Q: The target is a ketoreductase (KR) domain-containing protein from Eurotiomycetidae: MGGTEDGRKSVLITGCSPGGIGNSLAREFHRNGLRVFATARDAKTIEDLASIGVETLSLTVDDEKSVRQCFEDIKGKLGEKGLDYLVNNA

The starting nanobody, numbered sequentially: EVQLVESGGGQVETGGSLRLSCQASGSTFSEYILAWFRQRPGKEREFVATISEKGRTTTYGSSVKGRFTISRDNAKSTVYLQMNSLKPEDTAVYYCYALGRFSQSWGQGTQVTVSS

Predicted complex (target, then binder):
């Protein structure tokens, strides 16, 4: 075991509402051992992902304040590691 | 960015096997996470298999685990899906998917038809 608490690669996926491809990607990347941050305009619509342990956030991709807040939240969770992958699905 | 072209689809009888290939071009293949998805008639596109950049980690959808194997050959920029013990419910268009740091790509799809 080489890793400390969290050696997982991270991915942010926008547009993760149920029934869409972003939701499927979030679910399967989580199962593949990535640290997944899944977003939708309202995180309450993606509680299915939260229930299996995916980290969820609200994001309105064309609202600068929303984008800034979302990235600040993610930066706080990742610290100096930074984000490894971005899937811009929204 | 990478462009993906699937091949190897076709018609096969129940219990048979097929091997799908997906050839990548345009970018460094070894930096991409690769996956296969499929879309069955009247259904949403669903996950089939994924493989990490170096090929060390694989994950499968529950309906295909034990029957399908994903692999990659980074020297040939190719990802494969070996499909064994095929069933009629495996009939679908199969799509190759690649995730890079700041990009993603989908192939055009290849049809697999499993007859009873």

A: All structures and binding outcomes here are computed, not measured in a lab.

Q: Judge the I33D, S103A variant: does predicted binding drop?

A: Yes, sharply. The binder's Ile33, in CDR1, packs against target Leu34 and Tyr85, while Ser103 in CDR3 only grazes target Leu86. The variant has no reliable pose. A charge on that hydrophobic patch is probably costly, though neither mutation is tested alone.

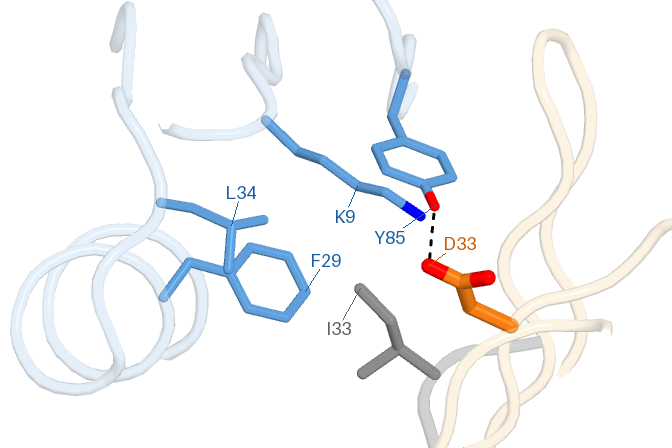
I33D near target Leu34 and Tyr85, with the old side chain gray, the new one orange and target residues blue. Here and below, any dashes link polar atoms that lie close in one sampled model; the description keeps to bonds found in a majority of the models.

Q: True or false: Y97T with L99Y is predicted to bind less tightly than the best design so far.

A: True, far less. In CDR3, Tyr97 rests on target Leu25, and Leu99 on target Phe29, Tyr85 and Val87. No convincing complex emerges. Threonine may be too short at one position and tyrosine too bulky at the other.

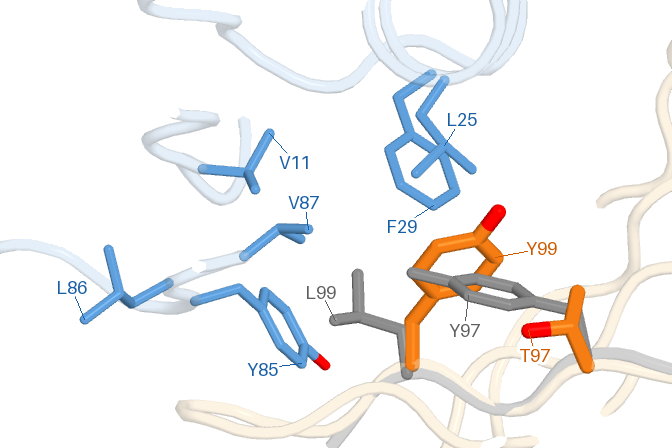
L99Y and Y97T laid onto the earlier pose, near target Leu25, Phe29 and Tyr85.

Q: Is predicted binding lost with Y97F and L99N?

A: Yes, it declines, and the pose becomes uncertain. Phenylalanine keeps the ring that meets target Leu25, so the likelier cost is polar asparagine in the hydrophobic cluster around binder position 99.

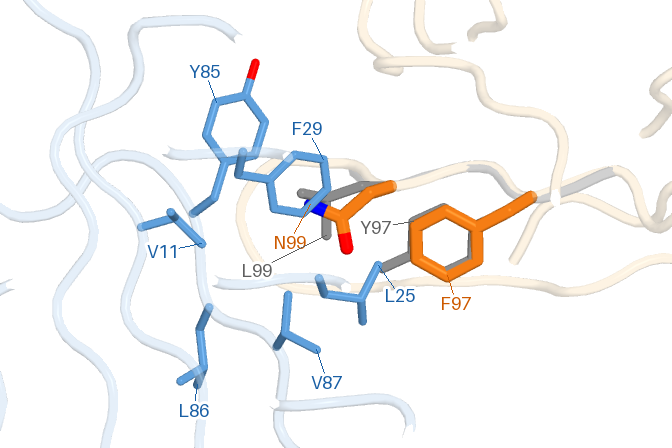
L99N and Y97F laid onto the earlier pose, near target Leu25, Phe29 and Val87.

Q: Do T57S and G100N make a weaker binder in the model?

A: Yes, weaker. Thr57 in CDR2 brushes target Asn32, and Gly100 in CDR3 brushes target Tyr85. The variant has no dependable pose, which such light contacts don't explain.

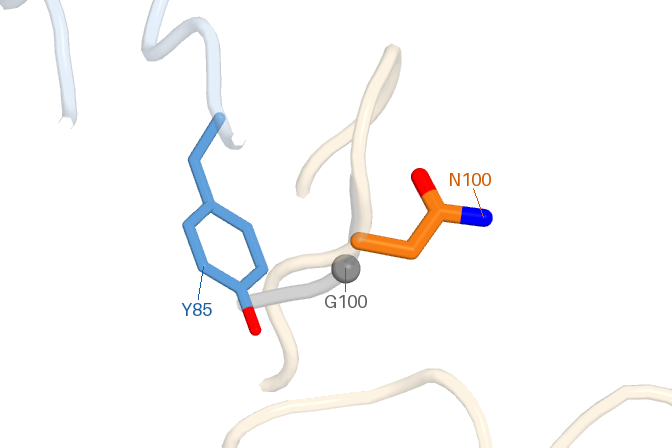
G100N beside target Tyr85.

Q: With Y97R and L99I, is the binder expected to hold on as well as before?

A: No, much less well, and its placement is unclear. Arginine puts a charge by target Leu25, and isoleucine changes the shape offered to target Phe29, Tyr85 and Val87. Either could be responsible.

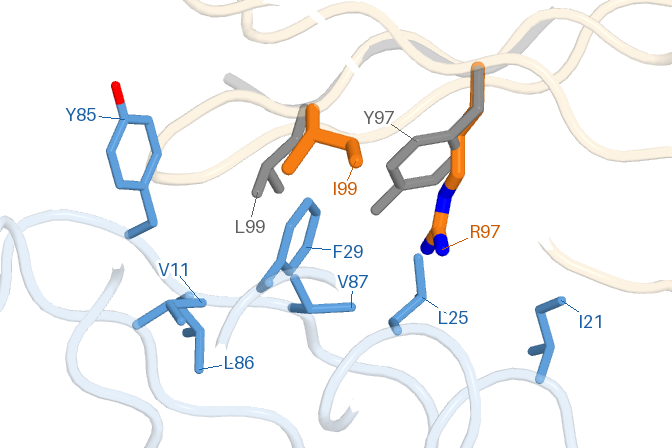
L99I and Y97R laid onto the earlier pose, near target Leu25, Phe29 and Val87.

Q: Does L99A give tighter or looser predicted binding?

A: Far looser, with no reliable pose. This single mutation suggests that a methyl group is too small to fill the space between target Phe29, Tyr85 and Val87.

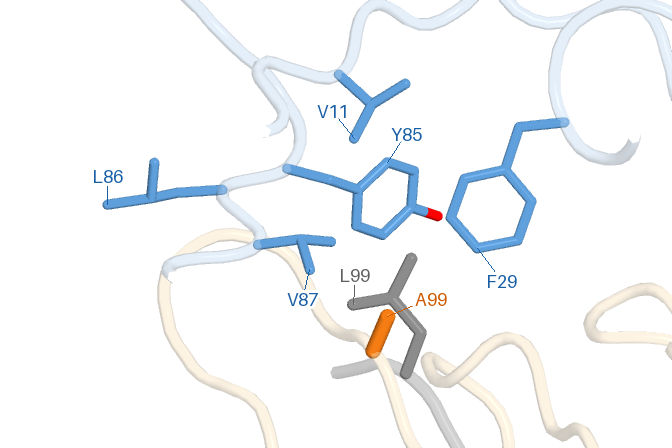
L99A near target Phe29, Tyr85 and Val87.

Q: Judge T50L: does modelled binding drop?

A: No, it holds about steady. Thr50 in CDR2 lies against target Asn32, and leucine keeps that contact while also reaching target Phe29. The extra packing brings no clear gain, so the starting design stays.

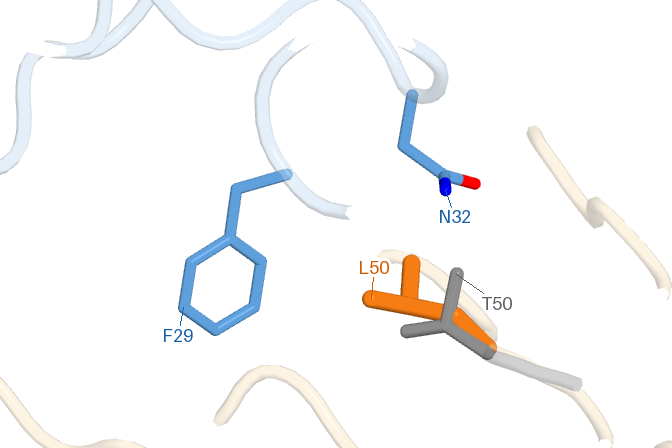
T50L beside target Phe29 and Asn32.

Q: True or false: I33N with S103R is expected to bind less tightly.

A: True, and no pose is trustworthy. The binder again trades its hydrophobic contact with target Leu34 and Tyr85 for a polar group, though the large arginine near target Leu86 could also contribute.

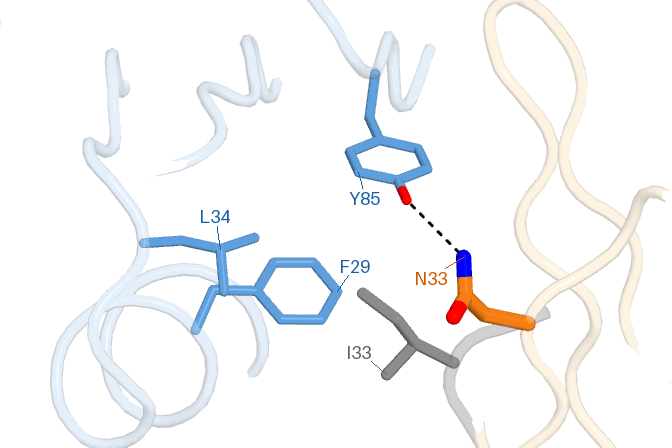
I33N near target Leu34 and Tyr85.

Q: Is predicted binding lost with E31K and G100S?

A: No, it's gained, and both mutations carry forward. Glu31 in CDR1 only skims target Tyr85, whereas Lys31 makes a backbone hydrogen bond to it. Ser100 touches that tyrosine as lightly as glycine does. Binder Ile33 gains packing on target Phe29, although binder Lys65 nears the like-charged target Arg31. Better seating of the loops may explain the gain, but neither mutation can take sole credit.

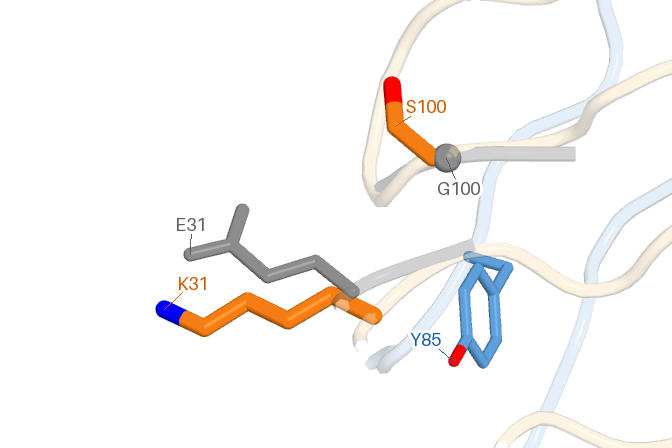
E31K and G100S beside target Tyr85.

Q: Do T50L and Y97L weaken modelled binding relative to this new best design?

A: Yes, greatly, leaving no credible pose. T50L alone is neutral in the starting design, so suspicion falls on removing the binder's ring from target Leu25.

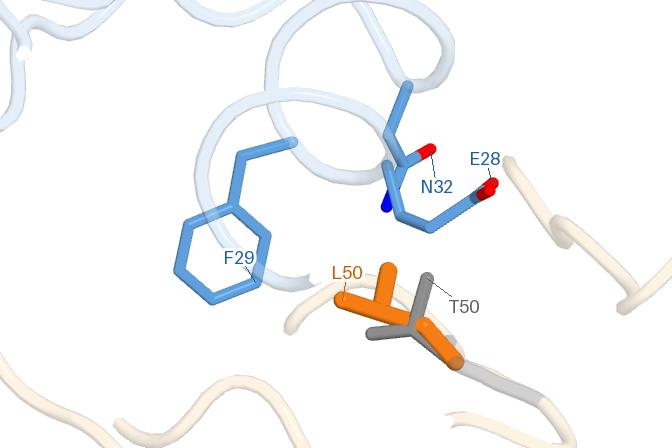
T50L laid onto the earlier pose, near target Phe29 and Asn32.

Q: With Y97L alone, is the binder expected to hold on as well?

A: No, far less well, again without a settled pose. Hydrophobicity alone seems insufficient here: target Leu25 may need the reach and flat face of the binder's tyrosine.

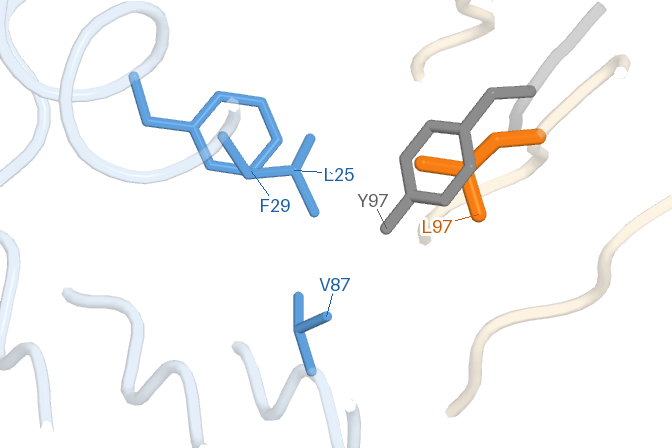
Y97L near target Leu25, Phe29 and Val87.

Q: Is K31Y predicted to bind more tightly or more loosely?

A: More loosely. The backbone hydrogen bond to target Tyr85 gives way to a glancing contact. Glutamate here also lacks that bond, so lysine may help indirectly by positioning CDR1.

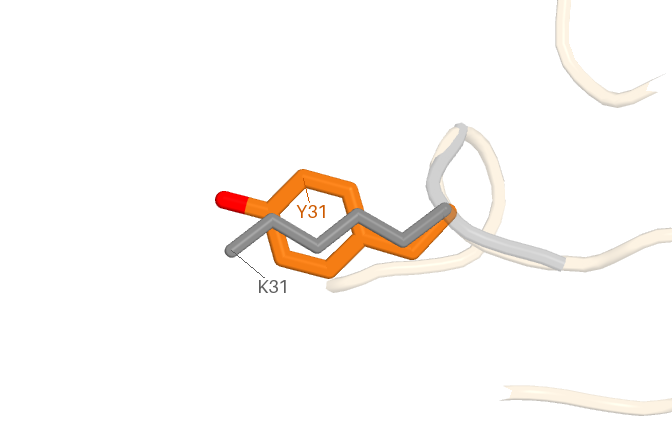
K31Y, with no target residue close enough to be drawn.

Q: Judge T57S with L99V: does predicted binding drop?

A: No, it climbs steeply, and both mutations are kept. Ser57 hydrogen-bonds to target Asn32, where threonine only packs, and Val99 retains target Phe29, Tyr85 and Val87. Binder Thr58 adds a backbone hydrogen bond to target Asn32, while binder Gln104 bonds to the backbone of target Leu86 and packs on Val87. Binder Ile33 loses target Leu34, and binder Tyr60 loses its backbone bond to target Arg31. The smaller side chains may let the loops settle closer, though their separate shares are unknown.

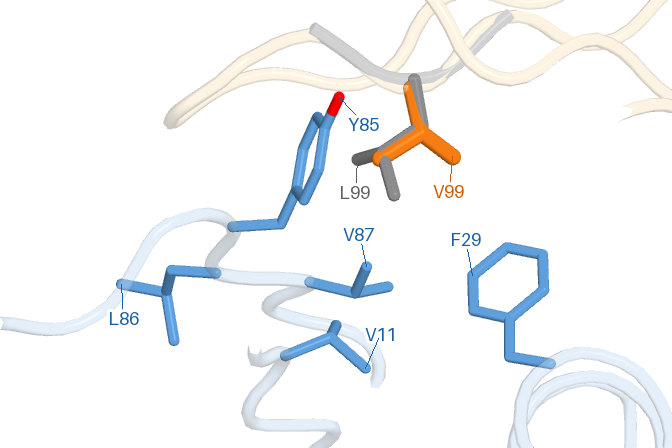
L99V near target Phe29, Tyr85 and Val87.

Q: True or false: F102I with S103L is predicted to bind less tightly than the best design so far.

A: True, by a wide margin, and the pose is uncertain. Both CDR3 residues merely graze target Leu86, so contacts explain little. The mutations may distort the loop.

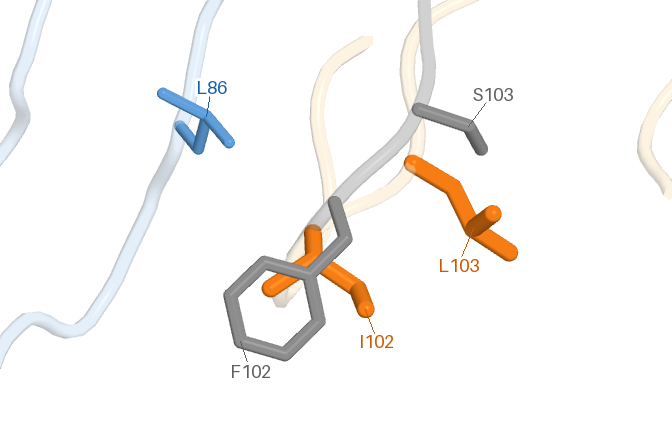
F102I and S103L beside target Leu86.

Q: Is modelled binding lost with T59Y and Q104L?

A: Yes, heavily, with no dependable pose. Thr59 in CDR2 hydrogen-bonds to target Glu28 and packs on Arg31 and Asn32, where tyrosine may not fit. Gln104 in CDR3 bonds to the target backbone at Leu86 and Asn88, which a leucine side chain cannot do.

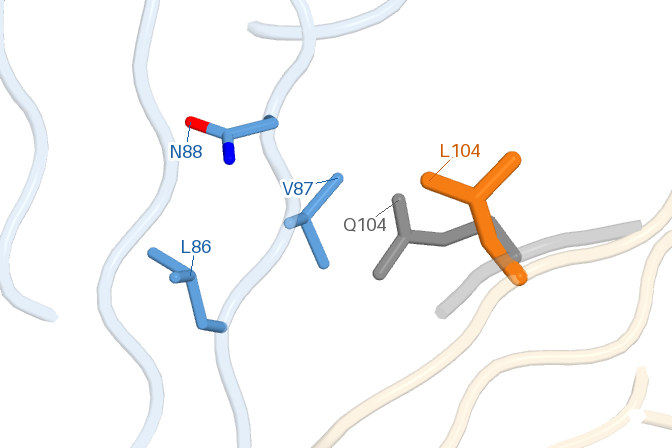
Q104L laid onto the earlier pose, near target Leu86, Val87 and Asn88.

Q: Do S57D and Y97M make a weaker binder in the model?

A: Yes, much weaker, and the pose shifts. Asp57 leaves target Asn32 and just brushes Asn88, while Met97 meets target Glu28 instead of Leu25. Binder Thr58 and Gln104 lose their bonds to target Asn32 and Leu86, respectively. Two anchors change together, and either could trigger the move.

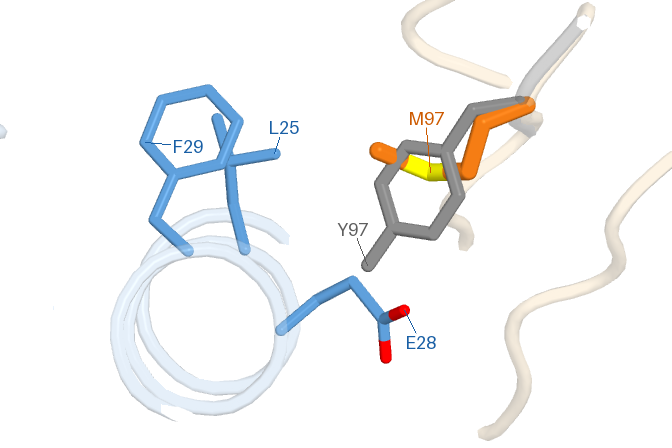
Y97M near target Leu25 and Glu28, with the old binder laid onto the new pose.

Q: With R56D and Q104P, is the binder expected to hold on as well?

A: No, far less well, and no reliable pose remains. Arg56 in CDR2 has no lasting target contact, so proline is the likelier cause: it removes the glutamine's bonds to the target backbone and constrains CDR3. The charge reversal could still matter.

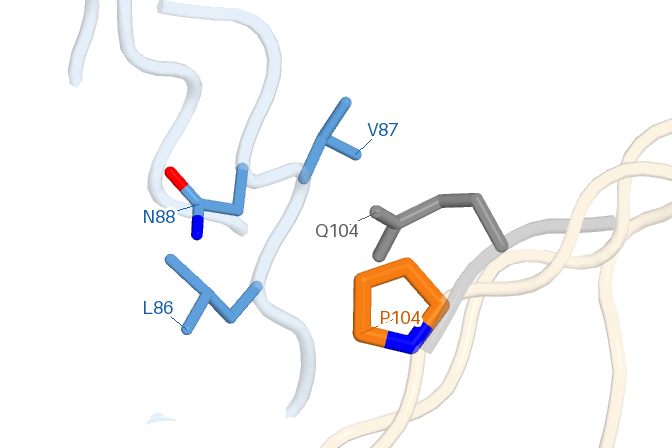
Q104P near target Leu86, Val87 and Asn88.

Q: Does S52T give tighter or looser predicted binding?

A: Tighter, and it is kept. Ser52 in CDR2 hardly reaches target Asn32, but threonine packs against it, presumably through its added methyl group. The gain comes even though binder Glu53 loses its salt bridge to target Lys9 and its hydrogen bond to target Tyr85.

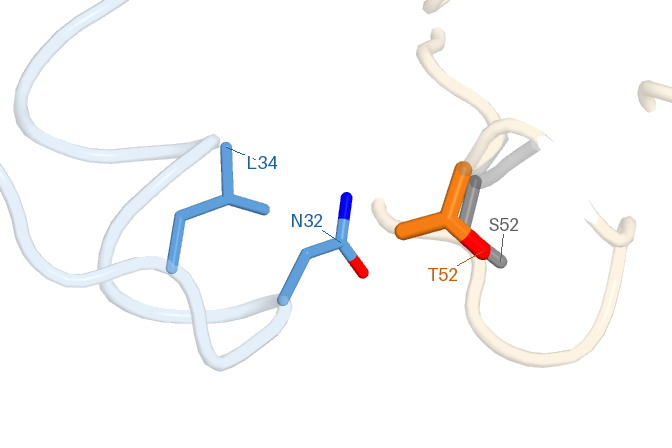
S52T beside target Asn32 and Leu34.

Q: Which design is best overall?

A: The one carrying E31K, S52T, T57S, L99V and G100S, predicted to bind far better than the start and with a confidently modelled interface: EVQLVESGGGQVETGGSLRLSCQASGSTFSKYILAWFRQRPGKEREFVATITEKGRSTTYGSSVKGRFTISRDNAKSTVYLQMNSLKPEDTAVYYCYAVSRFSQSWGQGTQVTVSS

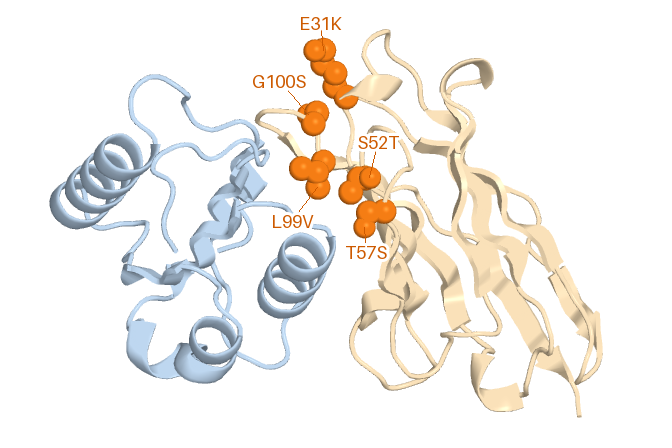
The final complex, with the target pale blue, the binder pale orange and the mutated side chains as orange spheres.

Q: What does this target want from a binder?

A: The predictions favor hydrophobic packing bordered by hydrogen bonds. In the binder, that means Tyr97 on target Leu25, a medium-sized nonpolar residue such as Val99 against target Phe29, Tyr85 and Val87, and Ile33 alongside. Framework Phe37, Arg45 and Trp106 cover target Ile21, and Phe47 rests on target Glu28, though these go unvaried.

Around target Asn32, the favored binder residues are small and carry hydroxyls: Thr52, Ser57, Thr58 and Thr59. Binder Arg101 and Gln104 hydrogen-bond to the backbone of the target strand at Leu86, and Lys31 bonds to target Tyr85.

The clearest things to avoid are leucine at binder position 97, alanine at 99 and tyrosine at 31. Paired mutations also argue, less firmly, against polar residues at 33, any loss of the ring at 97, and replacing Gln104.